# Shaping a minibinder against a Vibrio DUF4382 protein

The target was a DUF4382 domain-containing protein from Vibrio, and the sequence used may represent a single domain. Its binding site centred on a β-strand rich in aromatic residues, flanked by other strands, loops and a stretch of helix.

Target sequence: MKYFLPMALVASLTGCMTLPHNASNTLSAPHGDGAIGITTKIIKVGSAYPCDTFSILMYEKIGAELAQEPETLRMTVYEDLEYVLFDNIKPGSYVVKEARCNVPRGIAVDGYKRYHSIEMSSEYTVKPNTLTLTDDLIFAAQETEKDFYFTVESSEEVSIYLEGLLTRSETINEEWNIETPKSQQL

Starting minibinder, 63 residues: MSTSYFIENISGPSKLLTLEDYKKIAKKMDEALEKAGLPDKKYATLEIEYDGRTYRVIRIITN

Predicted complex (target, then binder):
Amino acid sequence: MKYFLPMALVASLTGCMTLPHNASNTLSAPHGDGAIGITTKIIKVGSAYPCDTFSILMYEKIGAELAQEPETLRMTVYEDLEYVLFDNIKPGSYVVKEARCNVPRGIAVDGYKRYHSIEMSSEYTVKPNTLTLTDDLIFAAQETEKDFYFTVESSEEVSIYLEGLLTRSETINEEWNIETPKSQQL
Amino acid sequence: MSTSYFIENISGPSKLLTLEDYKKIAKKMDEALEKAGLPDKKYATLEIEYDGRTYRVIRIITN
Repeated sequence: MKYFLPMALVASLTGCMTLPHNASNTLSAPHGDGAIGITTKIIKVGSAYPCDTFSILMYEKIGAELAQEPETLRMTVYEDLEYVLFDNIKPGSYVVKEARCNVPRGIAVDGYKRYHSIEMSSEYTVKPNTLTLTDDLIFAAQETEKDFYFTVESSEEVSIYLEGLLTRSETINEEWNIETPKSQQL
Repeated sequence: MSTSYFIENISGPSKLLTLEDYKKIAKKMDEALEKAGLPDKKYATLEIEYDGRTYRVIRIITN
């Protein structure tokens, strides 16, 4: 039992940790893969602690099962960030299980993980040349230098709000198909 | 000294909350820990009722 655990952990870490999808606020012309949009509300008054990045972990559905390793959507925390976009997502369906608030490298949490986790229960459908706007909102706030709040909320109104933001901002190339979970059901 | 609150709705459909809502949930967390005689506990997890929903709150106090 102990003999097999180290090898499995090494393989998992190597395969998972090297290929995160990094966030952007714009999308150039579509190229065959899909994209995901996530709403953010980041309120910072001082230095960002305990977290300087956030991650969302999603598992591709492969038939009746889930991929063993997650795809990671990673974003750097910036003040007044309203949304993030992730390009180059392989078309498919993804089960989203976890959001992480990652502690900056070099700051120790005595004997504890280098991240704090919130469970998620979302599913993202990614289609070719399509930006999927999700119903998830990442909320993070640092009030003054004392209190930090982190949560993920899910609501049908989130993707509608995000669609309004993107229409107003002109940051998305016109050739993208834009879908919400609700429009994917119609 | 800083305090971090990680707040998760565990009771069903989400409702978009404001910073003021999260501050109220955090206050309830603090009050519950004080009543339990644990006001300075560095790492605590409680289920907090707020506005008809149950939230799992993790409070972490760091120096």

All structures and binding effects described here, however plausible, were computed rather than measured.

In the starting model, binder residues T3, Y5 and I7 paired the first strand with target K146, F148 and F150 through backbone hydrogen bonds. The binder's helix covered target F139 and Y149, while the preceding loop reached target S155, E157 and V158. Each variant was made by editing the best design so far, so edited positions always belong to the binder.

## The paired strand and its surroundings

The first variant changed Y to M at position 5 and E to K at position 8, and the prediction flagged a possible loss of affinity. In the first strand, binder Y5 had rested against target Y149, and binder E8 against target I118 and E119. Lysine might have been expected to suit the acidic E119, but the variant could not be placed reliably on the target, so neither edit could be blamed alone.

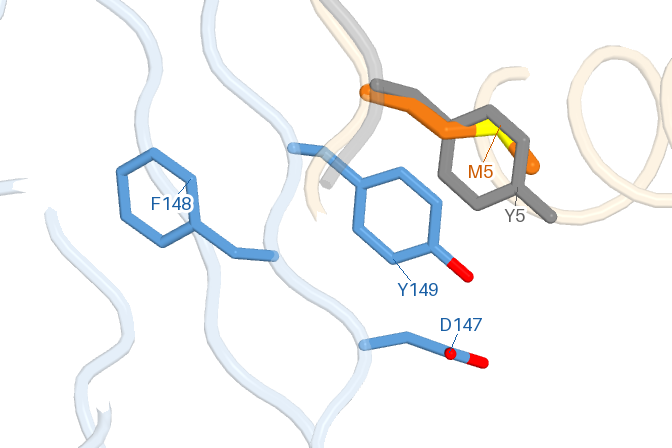
Y to M at position 5, with the old side chain gray, the new one orange, and target D147, F148 and Y149 blue. Here and below, any dashes link polar atoms that lie close in one sampled model; the description keeps to bonds found in a majority of the models.

With Y to I at position 5 and K to L at position 23, the next variant was predicted to underperform the starting design by a wide margin. Binder K23, in the helix, had touched target Y149 and formed a salt bridge with target E143. No dependable binding mode emerged. Loss of that charge, loss of the aromatic ring at position 5, or both could have been responsible.

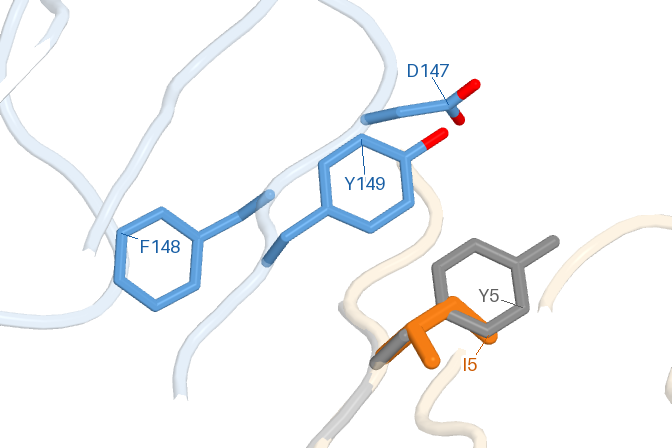
Y to I at position 5, overlaid on the earlier design's pose beside target D147, F148 and Y149.

A variant carrying L to I at position 16 and R to F at position 56 was predicted to associate far less readily. Binder L16 had nestled against target S155, E157 and V158, whereas binder R56, in the third strand, had only grazed target E119. The new complex was too uncertain for its contacts to explain the decline.

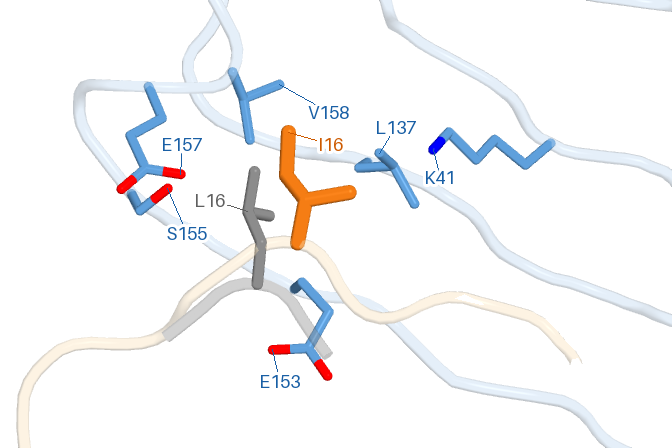
L to I at position 16, with target L137, E153, S155, E157 and V158.

Changing I to K at position 60 left the modelled binding about where it had been. This third-strand residue still lay against target H116 and now also hydrogen bonded to it. Lysine's long hydrocarbon stem probably stood in for isoleucine, but the added bond brought no clear benefit, and the starting design was retained.

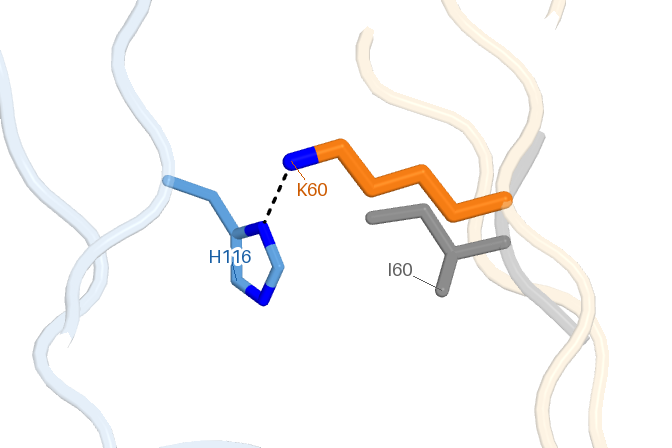
I to K at position 60, beside target H116.

After N to P at position 9, the computed affinity seemed higher. Binder N9, in the first strand, had made no lasting target contact. Proline only brushed target T151, V152 and E153, and binder S14 lost its packing against target S154. These contacts hardly explained the gain, although proline's ring may have held the backbone in a suitable shape. The edit was carried forward.

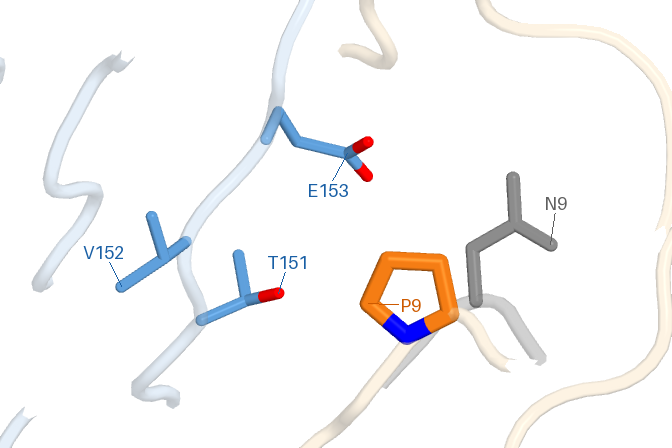
N to P at position 9, near target T151, V152 and E153.

## The aromatic patches and the binder's loop

Changing E to D at position 8 and Y to N at position 22 likely made a far poorer binder than the best design so far, according to the prediction. Binder Y22 had contacted target F139 and T151 and hydrogen bonded to target E153; asparagine touched only target F139 and Y149. Binder D8 stopped packing against target E119 but stayed near its like charge. Either shortened side chain could have loosened the fit, despite a new contact between binder L17 and target E153.

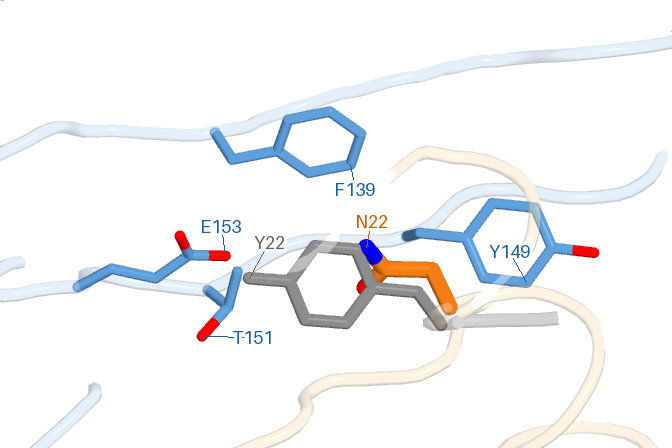
Y to N at position 22, with target F139, Y149, T151 and E153.

The single edit K to Y at position 23 raised the prospect of a large loss in predicted affinity. Lysine had offered target Y149 a hydrocarbon stem and target E143 a positive tip. The variant had no convincing bound arrangement, which suggested that a bulky, neutral ring could not fill both roles.

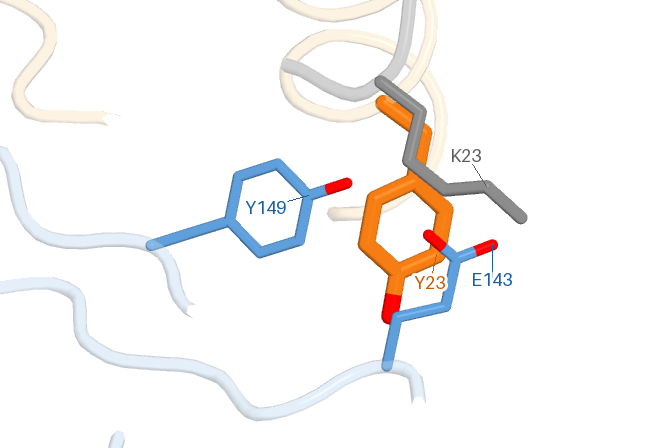
K to Y at position 23, beside target E143 and Y149.

Together, F to W at position 6 and Y to W at position 43 fell far short of the best design so far in predicted binding. Binder F6 had fitted among target C101, H116, F148 and F150, while binder Y43, in the second strand, had skimmed target Y112. Tryptophan may have been too large for the pocket around position 6, but the paired edits and an unreliable model left this unresolved.

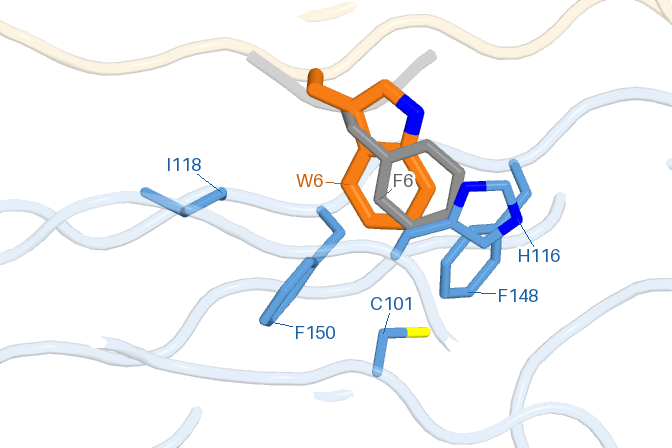
F to W at position 6, among target C101, H116, I118, F148 and F150.

With S to T at position 14, the binder was expected to associate about as readily as before. Serine had hydrogen bonded to the backbone of target S154, whereas threonine made no persistent contact. That loop bond apparently contributed little, and the edit was not kept.

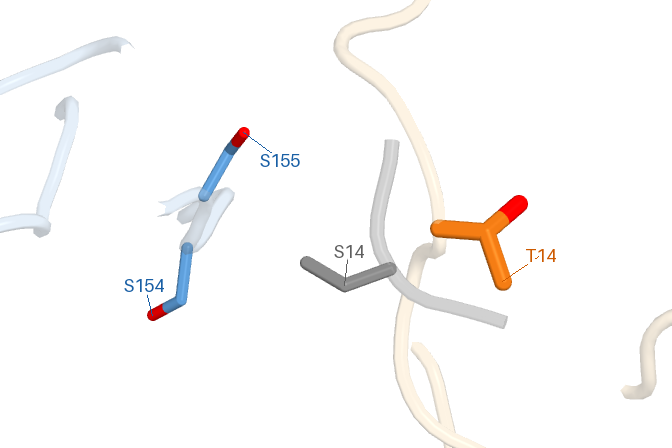
S to T at position 14, near target S154 and S155.

Swapping T to V at position 3 and R to N at position 53 produced a weaker predicted binder. Valine preserved the backbone bonds to target K146 and F148. Asparagine, in the third strand, gave up arginine's salt bridge with target E153, which gained a hydrogen bond from the backbone of binder L17. The lost charge or the lost threonine hydroxyl might have mattered, but their effects were not separated.

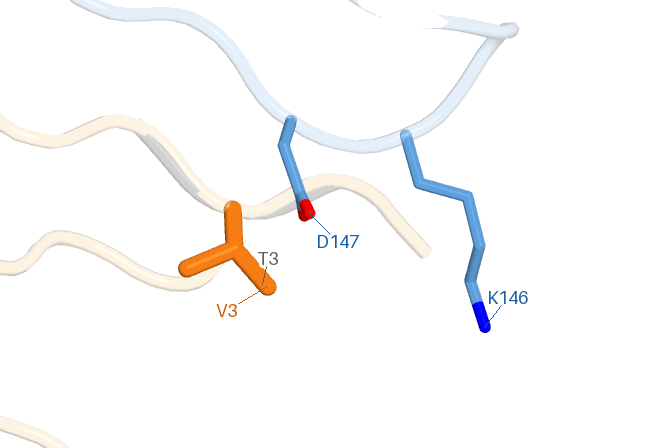
T to V at position 3, beside target K146 and D147.

Computed affinity appeared far lower after L to T at position 16 and Y to N at position 55. Binder L16 had supplied a nonpolar surface near target V158, which threonine would probably cover less well. Binder Y55, in the third strand, had no stable target contact, so any effect there may have acted through the fold. No trustworthy complex was available to distinguish these possibilities.

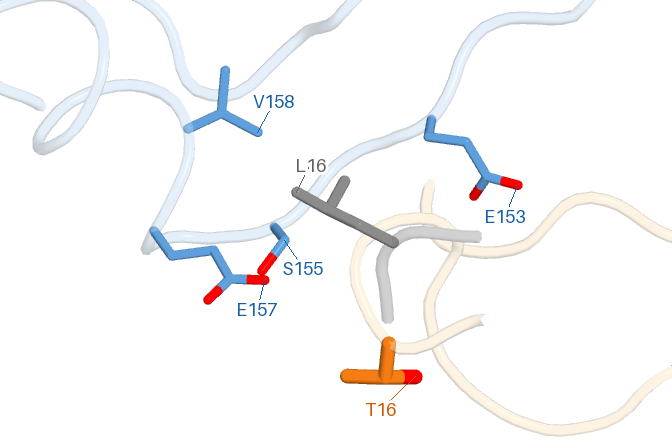
L to T at position 16, overlaid on the earlier design's pose with target E153, S155, E157 and V158.

## The outer strands, loop and helix

The combination of Y to E at position 43 and R to K at position 53 was predicted to be a far better binder than the best design so far. Binder E43 replaced a glancing contact with target Y112 by a salt bridge to target K113. Binder K53 kept a positive charge but lost the bridge to target E153. The new charge pair was a plausible source of the gain, although neither edit was tested alone. Both were carried forward alongside binder P9.

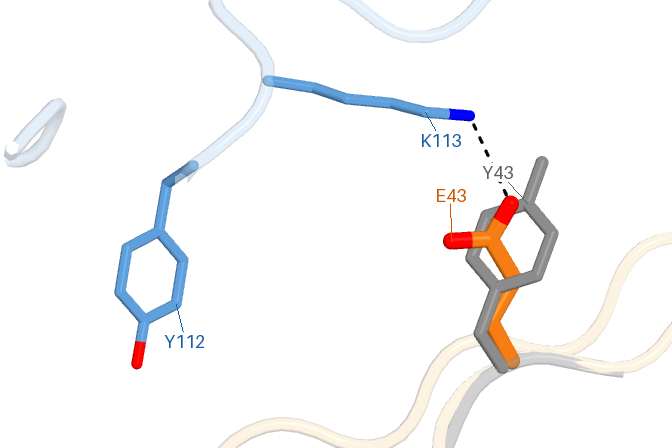
Y to E at position 43, with target Y112 and K113.

For L to I at position 16 with I to T at position 60, the prediction suggested little change in affinity. Binder I16 exchanged contact with target E157 for target L137, binder T60 barely reached target H116, and binder P9 settled against target E153. Neither edit was kept. Their tolerance hinted that phenylalanine at position 56 had driven the earlier loss, though the surrounding design had since changed.

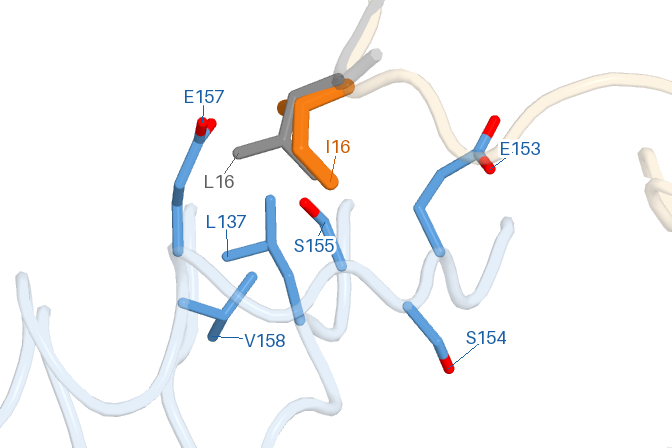
L to I at position 16, near target L137, E153, S155, E157 and V158.

Pairing L to I at position 16 with Y to I at position 22 roughly matched the best design so far in modelled binding. Binder I16 again reached target L137. Binder I22 retained contact with target F139 and Y149 but lost T151 and E153, and binder L17 moved against the latter. A substantial hydrophobic side chain therefore seemed sufficient here without tyrosine's hydrogen bond. These edits were also set aside.

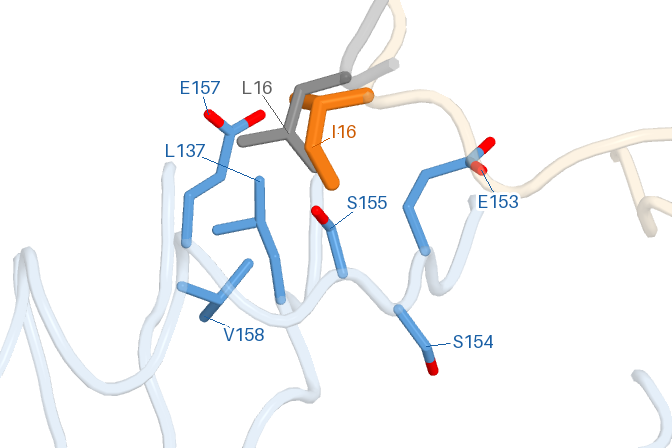
L to I at position 16, with target L137, E153, S154, S155 and V158.

The variant with Y to L at position 55 and I to T at position 60 was predicted to associate more readily. Neither residue at position 55 engaged the target consistently, and threonine reduced the contact with target H116, while binder S14 gained contact with target S155. These changes offered no clear explanation. Leucine may have suited the binder's own fold, but its contribution was not isolated. Both edits were carried forward.

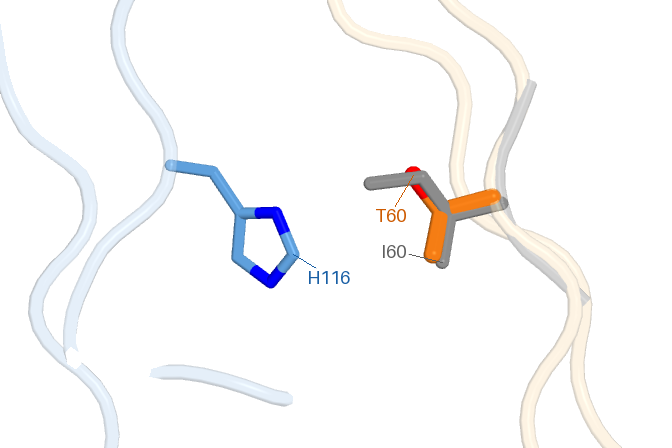
I to T at position 60, beside target H116.

## Along the target's aromatic strand

Changing S to D at position 2 and S to V at position 4 left a much weaker predicted binder. Position 2 shifted from target K146 to F148, and binder V4 added target P50 to its contact with F148. Binder T62 also reached target Y112. However, binder F6 lost target F148, and binder Y22 no longer packed against target E153. The new peripheral contacts may have come at the expense of the central fit.

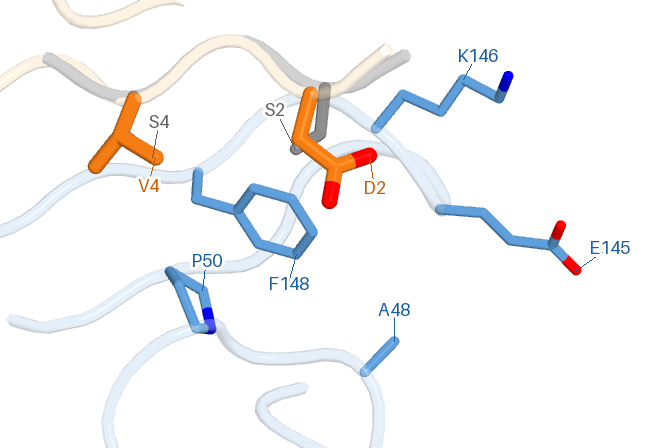
S to D at position 2 and S to V at position 4, with target A48, P50, E145, K146 and F148.

With Y to A at position 22 alone, the computed affinity seemed lower. Alanine touched target Y149 but no longer reached F139, T151 or E153. Binder L16 and L17 gained contacts with target L137 and E153, respectively, while binder E8 lost its bond to the target E119 backbone and binder S14 left target S155. Taken with the asparagine and isoleucine variants, this suggested that position 22 needed nonpolar bulk.

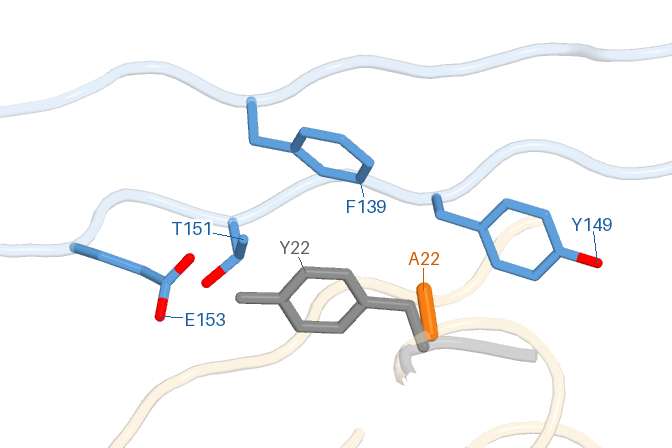
Y to A at position 22, with target F139, Y149, T151 and E153.

A binder with Y to R at position 5 and K to Q at position 15 was predicted to be on par with the best design so far. Binder R5 preserved the strand pairing and contact with target Y149 while adding a salt bridge to target D147, and binder I7 gained packing against target T151. Loop position 15 still only grazed target E153. The added contacts gave no evident net advantage, and neither edit was kept.

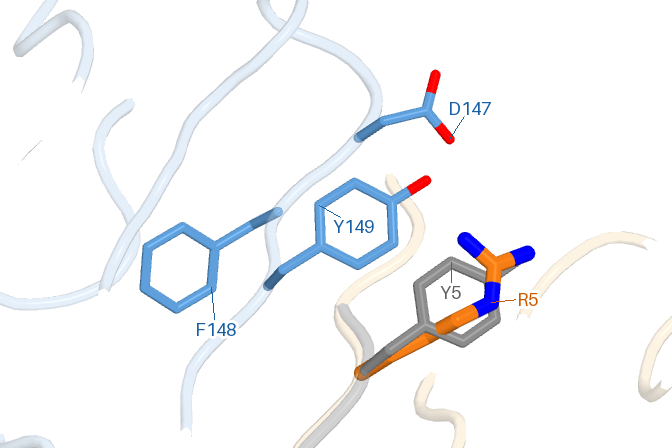
Y to R at position 5, beside target D147, F148 and Y149.

## The assembled interface

The best design overall combined N to P at position 9, Y to E at position 43, R to K at position 53, Y to L at position 55 and I to T at position 60. It was predicted to bind far better than the starting design, and its interface was modelled with confidence.

Final sequence: MSTSYFIEPISGPSKLLTLEDYKKIAKKMDEALEKAGLPDKKEATLEIEYDGKTLRVIRTITN

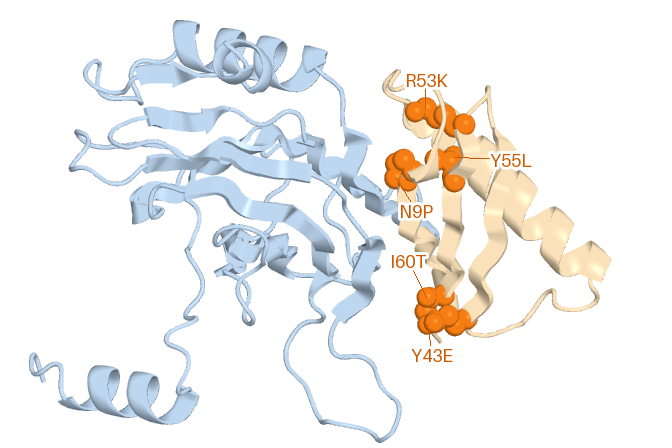
The final complex, with the target pale blue, the binder pale orange and the side chains that differ from the start as orange spheres.

The predictions favored a binder whose positions 3, 5 and 7 paired with the target's strand, with phenylalanine retained at position 6 among target C101, H116, F148 and F150. Position 5 accepted tyrosine or arginine against target Y149, and position 16 accepted leucine or isoleucine near target V158. In the helix, the preference was for tyrosine or isoleucine at position 22, over target F139 and Y149, and lysine at position 23 beside target E143. Proline at position 9 helped, and the favorable pairs included glutamate at position 43, facing target K113, and leucine at position 55.

The predictions argued against alanine at position 22 and against replacing the lysine at position 23 with a neutral residue. More tentatively, because the evidence came from paired edits, they disfavored tryptophan at position 6, small polar residues at positions 16 and 22, methionine or isoleucine at position 5, and changes at positions 2 to 4, where the strand pairing began.